Designing a minibinder against Dermatophagoides gluconokinase

Our target is gluconokinase from the mite Dermatophagoides, an enzyme that phosphorylates gluconate. The sequence we use may cover just one domain of it.

The target: MAKIKLLIVMGPSGCGKSTIAKELANRLSNGSYVEGDQLHPKCNVDKMSNAIPLDDDDRWPWLQLIREHCENKAIEINDELDNDDRDREHFIIVTCSALKKIYRDRLRQIQHVEWIKFIFPNGSQHLVRERISQRKNHYMKCNMLASQYACLESPVESNENDVIQVDIEQSIDTIVEAIINHQLCDYINY

The starting binder, 63 residues long: QKLSPADRARKLDFFRWLLKLFQEFLAKAKRDPKENNAGPDDIKELEMVIAIAKQQIAELEAQ

The two are predicted to dock like this:
Amino acid sequence: MAKIKLLIVMGPSGCGKSTIAKELANRLSNGSYVEGDQLHPKCNVDKMSNAIPLDDDDRWPWLQLIREHCENKAIEINDELDNDDRDREHFIIVTCSALKKIYRDRLRQIQHVEWIKFIFPNGSQHLVRERISQRKNHYMKCNMLASQYACLESPVESNENDVIQVDIEQSIDTIVEAIINHQLCDYINY
Amino acid sequence: QKLSPADRARKLDFFRWLLKLFQEFLAKAKRDPKENNAGPDDIKELEMVIAIAKQQIAELEAQ
Repeated sequence: MAKIKLLIVMGPSGCGKSTIAKELANRLSNGSYVEGDQLHPKCNVDKMSNAIPLDDDDRWPWLQLIREHCENKAIEINDELDNDDRDREHFIIVTCSALKKIYRDRLRQIQHVEWIKFIFPNGSQHLVRERISQRKNHYMKCNMLASQYACLESPVESNENDVIQVDIEQSIDTIVEAIINHQLCDYINY
Repeated sequence: QKLSPADRARKLDFFRWLLKLFQEFLAKAKRDPKENNAGPDDIKELEMVIAIAKQQIAELEAQ
């Protein structure tokens, strides 16, 4: 069984999830990037394109699709490896807002991976406040963002021991280096 | 679900800020619609964000 680690970059829209996840996948040897928003069923895509916020009933099927996609990716990695590659670390990096603890608990059930960690961009509120203040992107996007912040249950104060906080106000290089160094030092089993 | 005290405080701060900001946007849009690129749909969206903020503040203060 390959040594596959799943990193879930979480948080509300506009917190830098995709930027962090893409850069992290590029720098990690054997990293795979999954954009969770691309896995939404059509009905969710239609709601979001009309600036209608999603509710829990909209998100559960989507979370199931993310779970299935990550499990299938892990199986594919295992099926395609030769013996030399099985001892190397492999990473799946997926973006998913994962705003509520119950959503994160469902994602923790993803199989065929060695462990799962969440990356939470802390300080993203400052950047989001700046975007809202500028009014450049129409007020309809702001109602979706307000709804997402209403749903957010911060993983920092919730007794969730698998969460890596990053300061989104740092440069992307600094953020990604901190994640990589934290992953190697804090999560290597002895 | 009841939020931690820290989460509650952060959400209250966010929605109080959002409410004040969008009340200012709404006032400007009503005073000078052309200067602020504010049509009827923009007014409706401003009012929706204000309503969301008011509801969230009320729910959080009731915890």

The site is a largely helical stretch of the target. Ile132, Tyr139, Cys142, Ala146, Tyr149 and Ala150 offer a mostly nonpolar surface, with the charges of Arg129, Glu153 and Glu157 nearby, and the binder lays two helices against it. Every structure and every change in binding that follows is a computed prediction, and none has been checked by experiment.

At each step, we make substitutions in the best design so far and compare the result with it. Substituted residues always belong to the binder.

Step 1. We begin with Leu21Phe, in the first helix, where the leucine only grazes the target's Ile132 and Ser133. Computed binding goes down. The ring does settle against both residues, but the binder's Phe25 loses the target's Arg135, so extra bulk here may disturb the neighbouring fit.

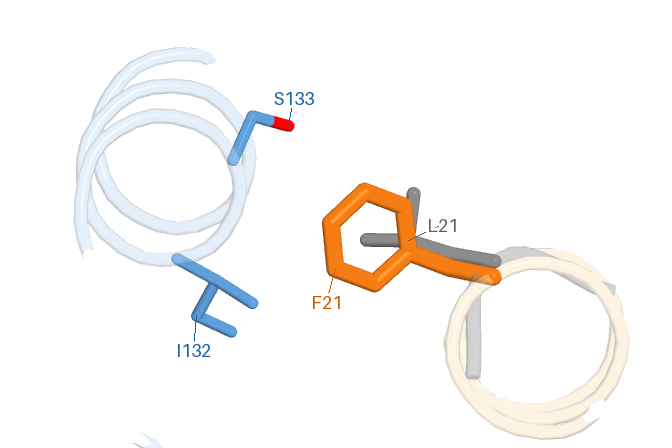
Leu21Phe beside the target's Ile132 and Ser133, with the old side chain in gray, the new one in orange and target residues in blue. Each close-up shows one of several predicted models, with close polar atoms joined by dashes; the text goes by what most predictions agree on, which may be fewer bonds.

Step 2. Next come Ala6Glu and Leu21Trp, both in the first helix. The alanine lightly brushes the target's Glu157, and the leucine its Ile132 and Ser133. This variant ranks far worse, and the model cannot place it reliably. Repulsion between glutamates and crowding at position 21 are both plausible, but we cannot separate them.

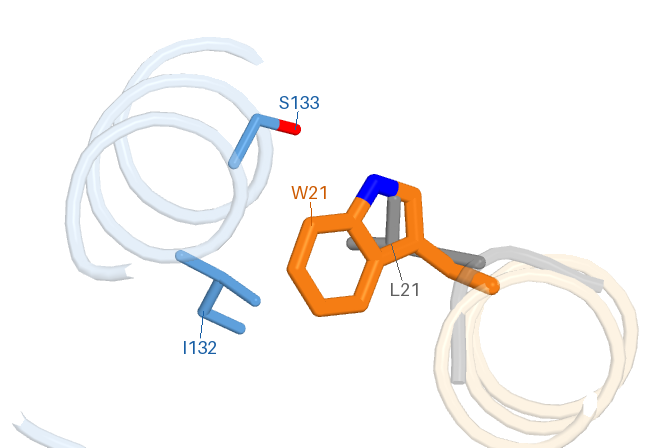
Leu21Trp with the target's Ile132 and Ser133.

Step 3. In the second helix we try Val49Ala, where the valine rests against the target's Cys142 and Asn143. Computed binding goes up, and this becomes the best design so far. Alanine keeps both partners. The binder's Glu45 gains a hydrogen bond to the target's Lys141 backbone and Ala38 reaches its Tyr139, although the first helix gives up some packing. A smaller side chain probably lets the second helix seat more comfortably.

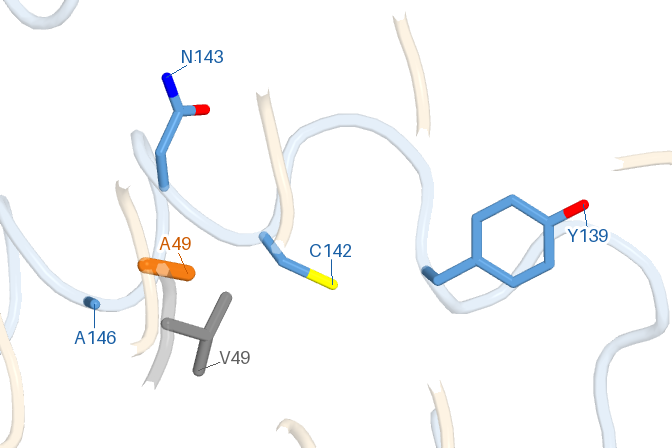
Val49Ala among the target's Tyr139, Cys142, Asn143 and Ala146.

Step 4. With Ala49 in place, we combine Leu18Lys and Ala38Leu. Leu18, in the first helix, now scarcely reaches the target's Ile132, while Ala38, in the loop between the helices, lies against its Tyr139. The result is a much poorer predicted binder, with no trustworthy binding position. Putting a charge against a nonpolar surface is a likely cost, though the larger loop residue may contribute.

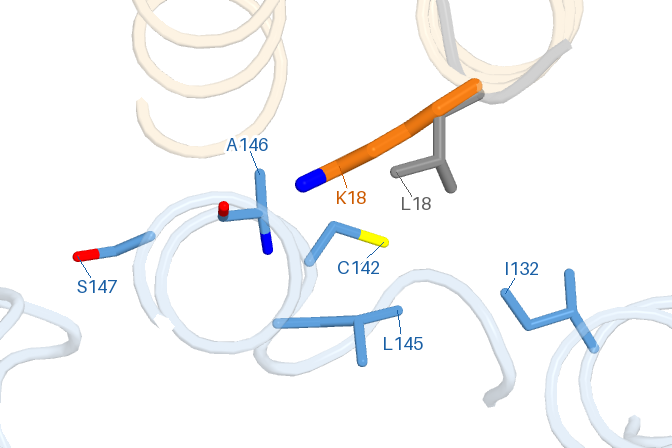
Leu18Lys laid onto the earlier design's pose, near the target's Ile132, Cys142, Leu145 and Ala146.

Step 5. Phe15Tyr adds a hydroxyl to a first-helix ring that sits on the target's Tyr149 and Ala150. Computed binding drops sharply, and no dependable arrangement of the complex emerges. We can only infer that this spot has no room, or no polar partner, for the hydroxyl.

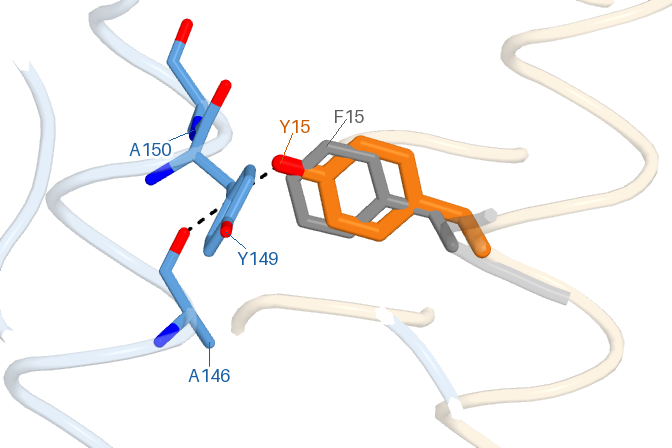
Phe15Tyr near the target's Ala146, Tyr149 and Ala150.

Step 6. Now we pair Gln1Asn with Phe14Asp. The glutamine, at the binder's tip, contacts the target's Glu153, and the phenylalanine, in the first helix, contacts its Gln125 and Tyr149. The pair ranks worse. Asn1 finds no lasting partner, and Asp14 keeps only Tyr149. Both side chains are shorter, so either loss of reach could be responsible.

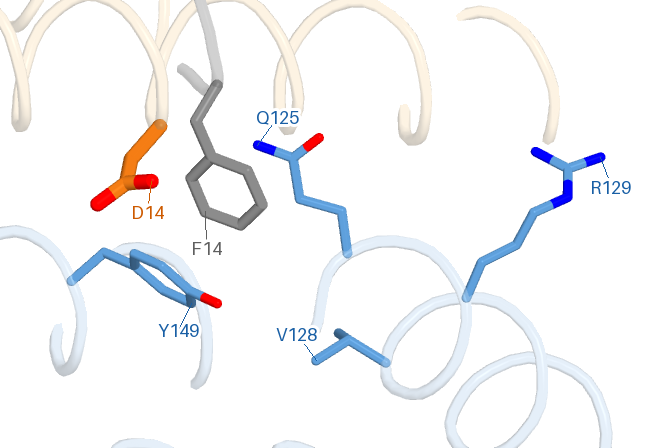
Phe14Asp with the target's Gln125, Val128, Arg129 and Tyr149.

Step 7. Asp42Trp replaces a second-helix residue that lies against the target's Tyr139. Computed binding stays about level, so we keep the aspartate. The tryptophan reaches the target's Ile132, Arg135 and Cys142, but the binder shifts and its Asp13 loses a salt bridge to Arg129. Gains and losses seem to cancel.

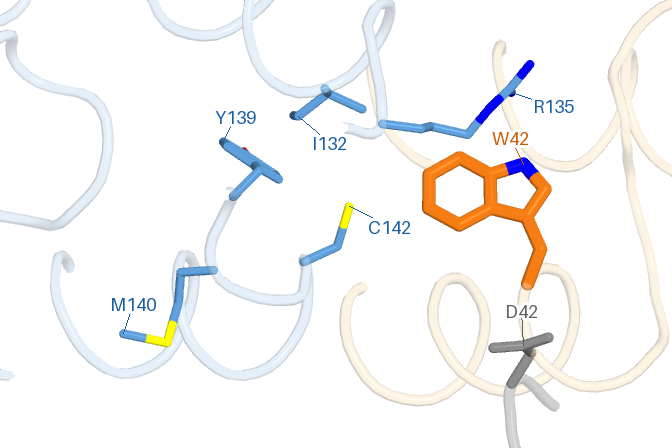
Asp42Trp among the target's Ile132, Arg135, Tyr139, Met140 and Cys142.

Step 8. We return to the connecting loop for Ala38Arg, where the alanine touches the target's Tyr139. The variant ranks about the same and is not kept. The arginine ends up near the like charge of the target's Arg135, and the binder's Asp13 again loses its salt bridge. These apparent drawbacks cost little, and the contacts do not make clear why.

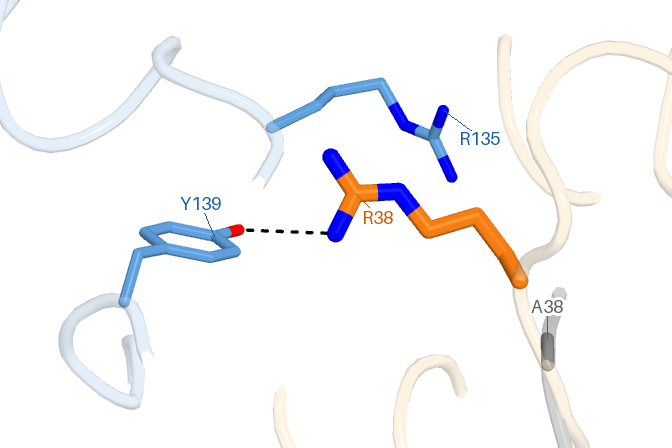
Ala38Arg with the target's Arg135 and Tyr139.

Step 9. Here the substitutions are Asp13Phe and Asn37Gln. The aspartate forms that salt bridge from the first helix to the target's Arg129, and the loop asparagine just skims its Tyr139. Computed binding falls a long way. Phe13 leans on the target's Gln125 instead, and Gln37 faintly touches its Asn137. Losing the charge pair is tempting as an explanation, but steps 7 and 8 lost it with little effect, so the new side chains themselves may matter.

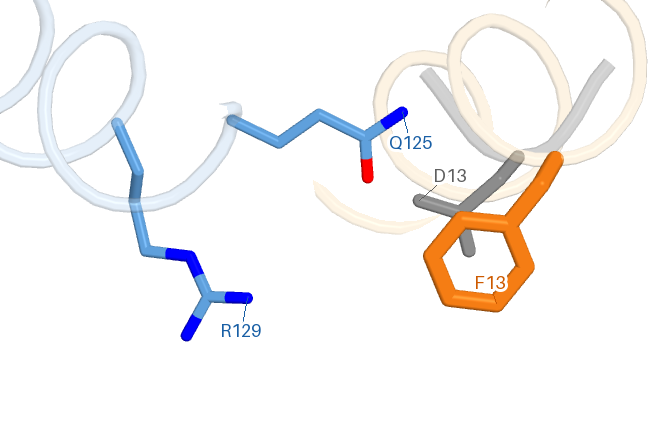
Asp13Phe beside the target's Gln125 and Arg129.

Step 10. We take Phe14Leu together with Gln56Asn. The ring contacts the target's Gln125 and Tyr149, and the glutamine, in the second helix, contacts its Ala150. We get a far poorer predicted binder. Leucine keeps the same partners, while the shorter asparagine hardly reaches Ala150. The loss of a broad aromatic face, the loss of reach, or both could account for it.

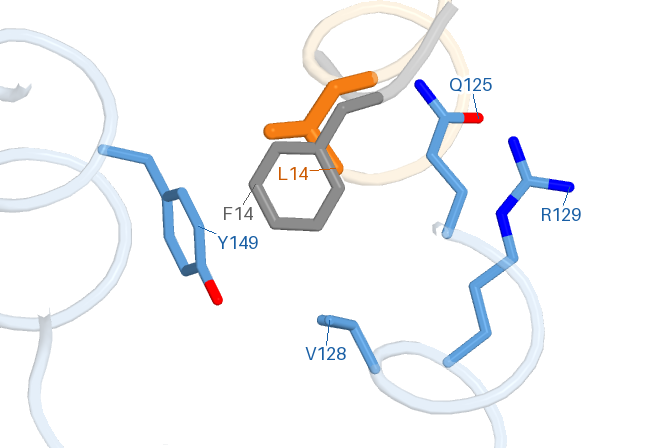
Phe14Leu with the target's Gln125, Val128, Arg129 and Tyr149.

Step 11. Phe14His changes that same ring alone, again starting from its contacts with the target's Gln125 and Tyr149. It ranks far worse, even though histidine keeps both and adds a hydrogen bond to Gln125. Together with the aspartate and leucine variants, this suggests a need for a large nonpolar ring. The contacts do not explain why the aspartate variant suffered less.

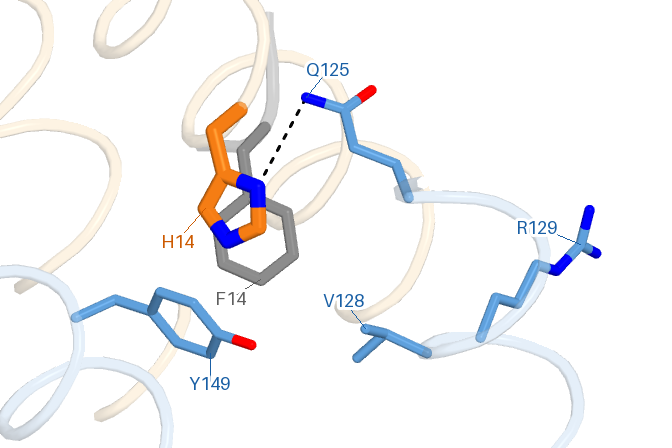
Phe14His with the target's Gln125, Val128, Arg129 and Tyr149.

Step 12. Staying in the first helix, we try Phe15Ile and Trp17Glu. Phe15 covers the target's Tyr149 and Ala150, and Trp17 lies on its Arg129 and Ile132. Computed binding goes down steeply, and the model settles on no reliable placement. Removing both rings probably strips away too much packing, even if glutamate could in principle pair with Arg129.

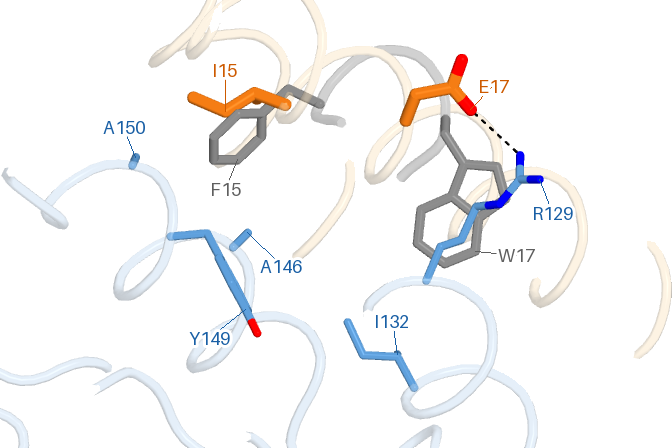
Phe15Ile and Trp17Glu near the target's Arg129, Ile132, Ala146, Tyr149 and Ala150.

Step 13. Our next pair is Gln1Tyr and Leu18Phe. The glutamine touches the target's Glu153, and the leucine is only just in reach of its Ile132. This is a better predicted binder, and we carry both substitutions forward. Tyr1 spreads over the target's Lys101, Glu153, Ser154 and Ser158 and hydrogen bonds to the Ser154 backbone. Phe18 meets its Ala146, and the binder's Phe22 regains Ile132. Both rings plausibly cover surface that was underused, though this step cannot divide the credit.

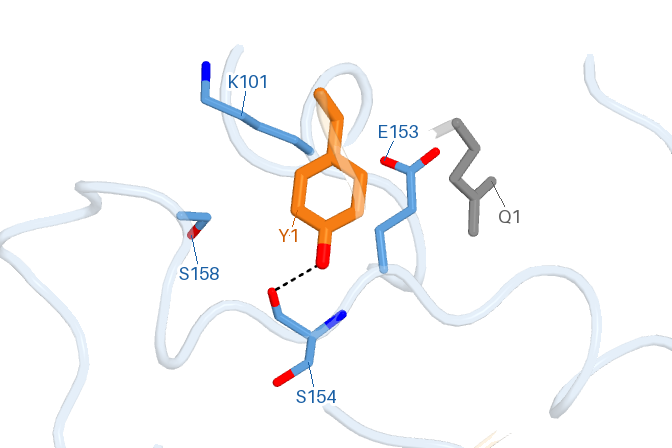
Gln1Tyr, with the old binder laid onto the new pose, beside the target's Lys101, Glu153, Ser154 and Ser158.

Step 14. To that design we add Ser4Pro and Glu45Lys. The serine, just before the first helix, hydrogen bonds to the target's Glu157. The glutamate, in the second helix, touches its Ala51 and Asn143 and hydrogen bonds to its Lys141 backbone. Computed binding rises, giving a new best design so far. Both hydrogen bonds are gone, but Pro4 still lies on Glu157 and Lys45 on Asn143. The binder's Leu3, Ala6 and Asp7 gain contacts with the target's acidic loop as Tyr1 gives some up. Proline may steady the binder's tip, but the lysine could equally be responsible.

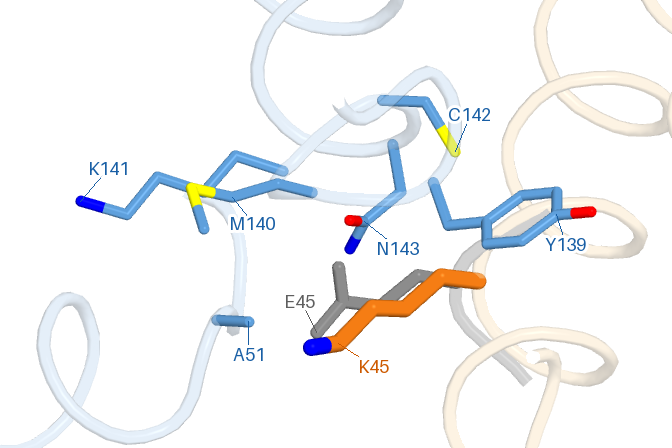
Glu45Lys among the target's Ala51, Tyr139, Lys141, Cys142 and Asn143.

Step 15. Working from this design, we try Phe15Leu, where the ring still spans the target's Tyr149 and Ala150. The variant ranks much worse. Leucine holds Ala150 but lets go of Tyr149. Since the tyrosine and isoleucine variants also fared badly, the position seems to need both the shape and the nonpolar character of phenylalanine.

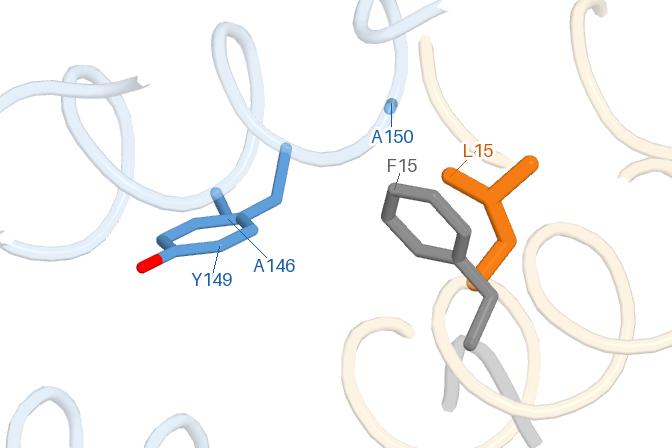
Phe15Leu near the target's Ala146, Tyr149 and Ala150.

Step 16. Phe18Leu restores the original residue where the ring now rests on the target's Ala146. Computed binding goes down. Leucine touches both Leu145 and Ala146, yet other contacts fall away, including the binder's Phe22 on the target's Ile132. This single substitution shows that Phe18 helps the prediction in this design, perhaps by supporting the packing around it.

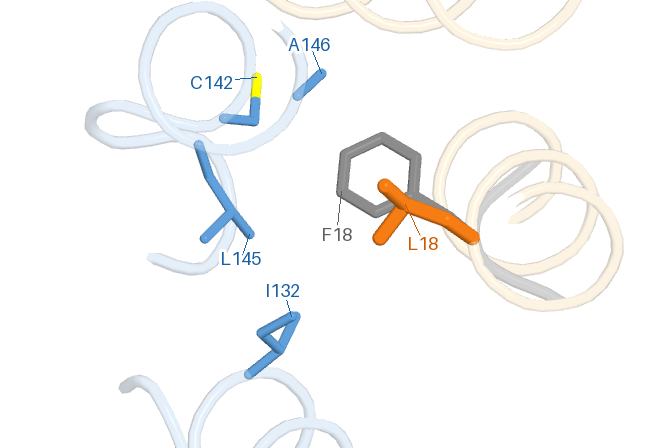
Phe18Leu among the target's Ile132, Cys142, Leu145 and Ala146.

Step 17. We combine Pro4Ala and Ala29Val. The proline lies against the target's Glu157, and the alanine, late in the first helix, against its Tyr139. The outcome is a poorer predicted binder. Ala4 keeps Glu157, but the binder's Ala6 loses it, and Val29 makes no consistent contact. A looser tip or an awkward branched side chain at position 29 could each be the cause.

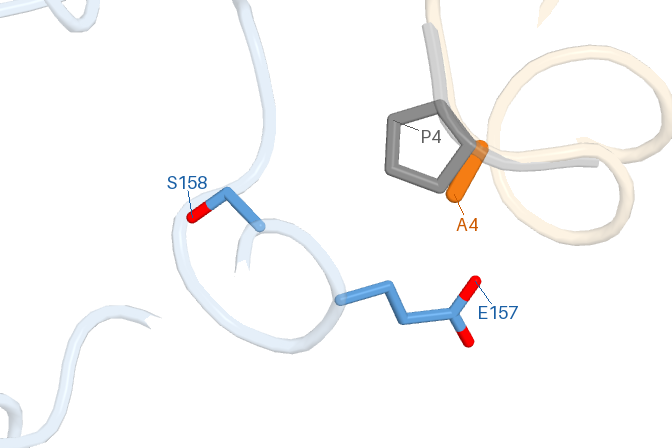
Pro4Ala beside the target's Glu157 and Ser158.

Step 18. Phe25Leu and Ile52Leu alter one residue in each helix. Phe25 sits on the target's His138, and Ile52 on its Ala146 and Ser147. The pair ranks worse. Leu52 keeps its partners, while Leu25 moves to the target's Lys136, and the binder's Ala29 and Asn36 lose Tyr139. A weaker grip on that target loop is a reasonable guess, though neither substitution is tested alone.

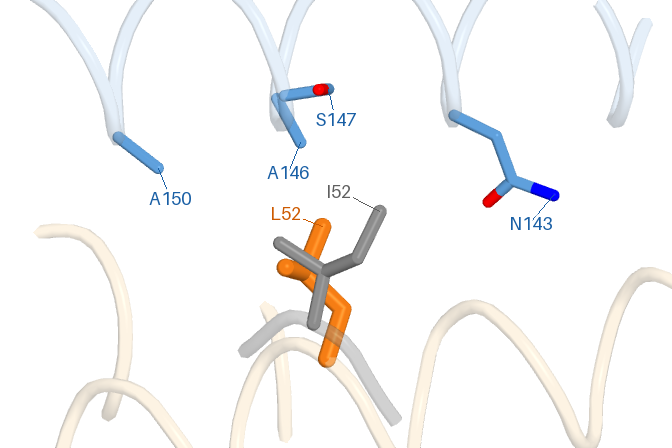
Ile52Leu with the target's Asn143, Ala146, Ser147 and Ala150.

The best design overall is the one from step 14, carrying Gln1Tyr, Ser4Pro, Leu18Phe, Glu45Lys and Val49Ala. It ranks far better than the start, and its interface is predicted with confidence.

Its sequence: YKLPPADRARKLDFFRWFLKLFQEFLAKAKRDPKENNAGPDDIKKLEMAIAIAKQQIAELEAQ

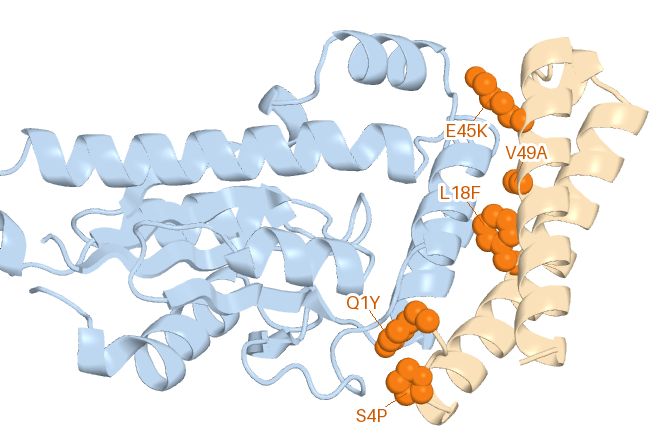
The whole final complex, with the target in pale blue, the binder in pale orange and the side chains that differ from the start as orange spheres.

So what does this target want from a binder? Above all, the predictions favor an aromatic face on the first helix: Phe14 on the target's Ile132 and Tyr149, Phe15 on its Tyr149 and Ala150, and Phe18 on its Ala146. Single substitutions support each of these. Trp17, Phe22 and Phe25 extend that face, though none is tested alone. On the second helix, the predictions favor a small alanine at position 49, against the target's Cys142.

Around this core, the favored design pairs Arg10 with the target's Glu157 and Asp13 with its Arg129, while Lys11 hydrogen bonds to its backbone. Tyr1, Pro4 and Lys45 belong to improved designs, but their individual contributions remain uncertain. Positions 38 and 42 each accept a much larger residue without predicted gain.

The predictions argue against smaller or more polar replacements for the central phenylalanines, even when a hydrogen bond is added, and against extra bulk at position 21. What they favor is a close, nonpolar fit that leaves both helices well seated.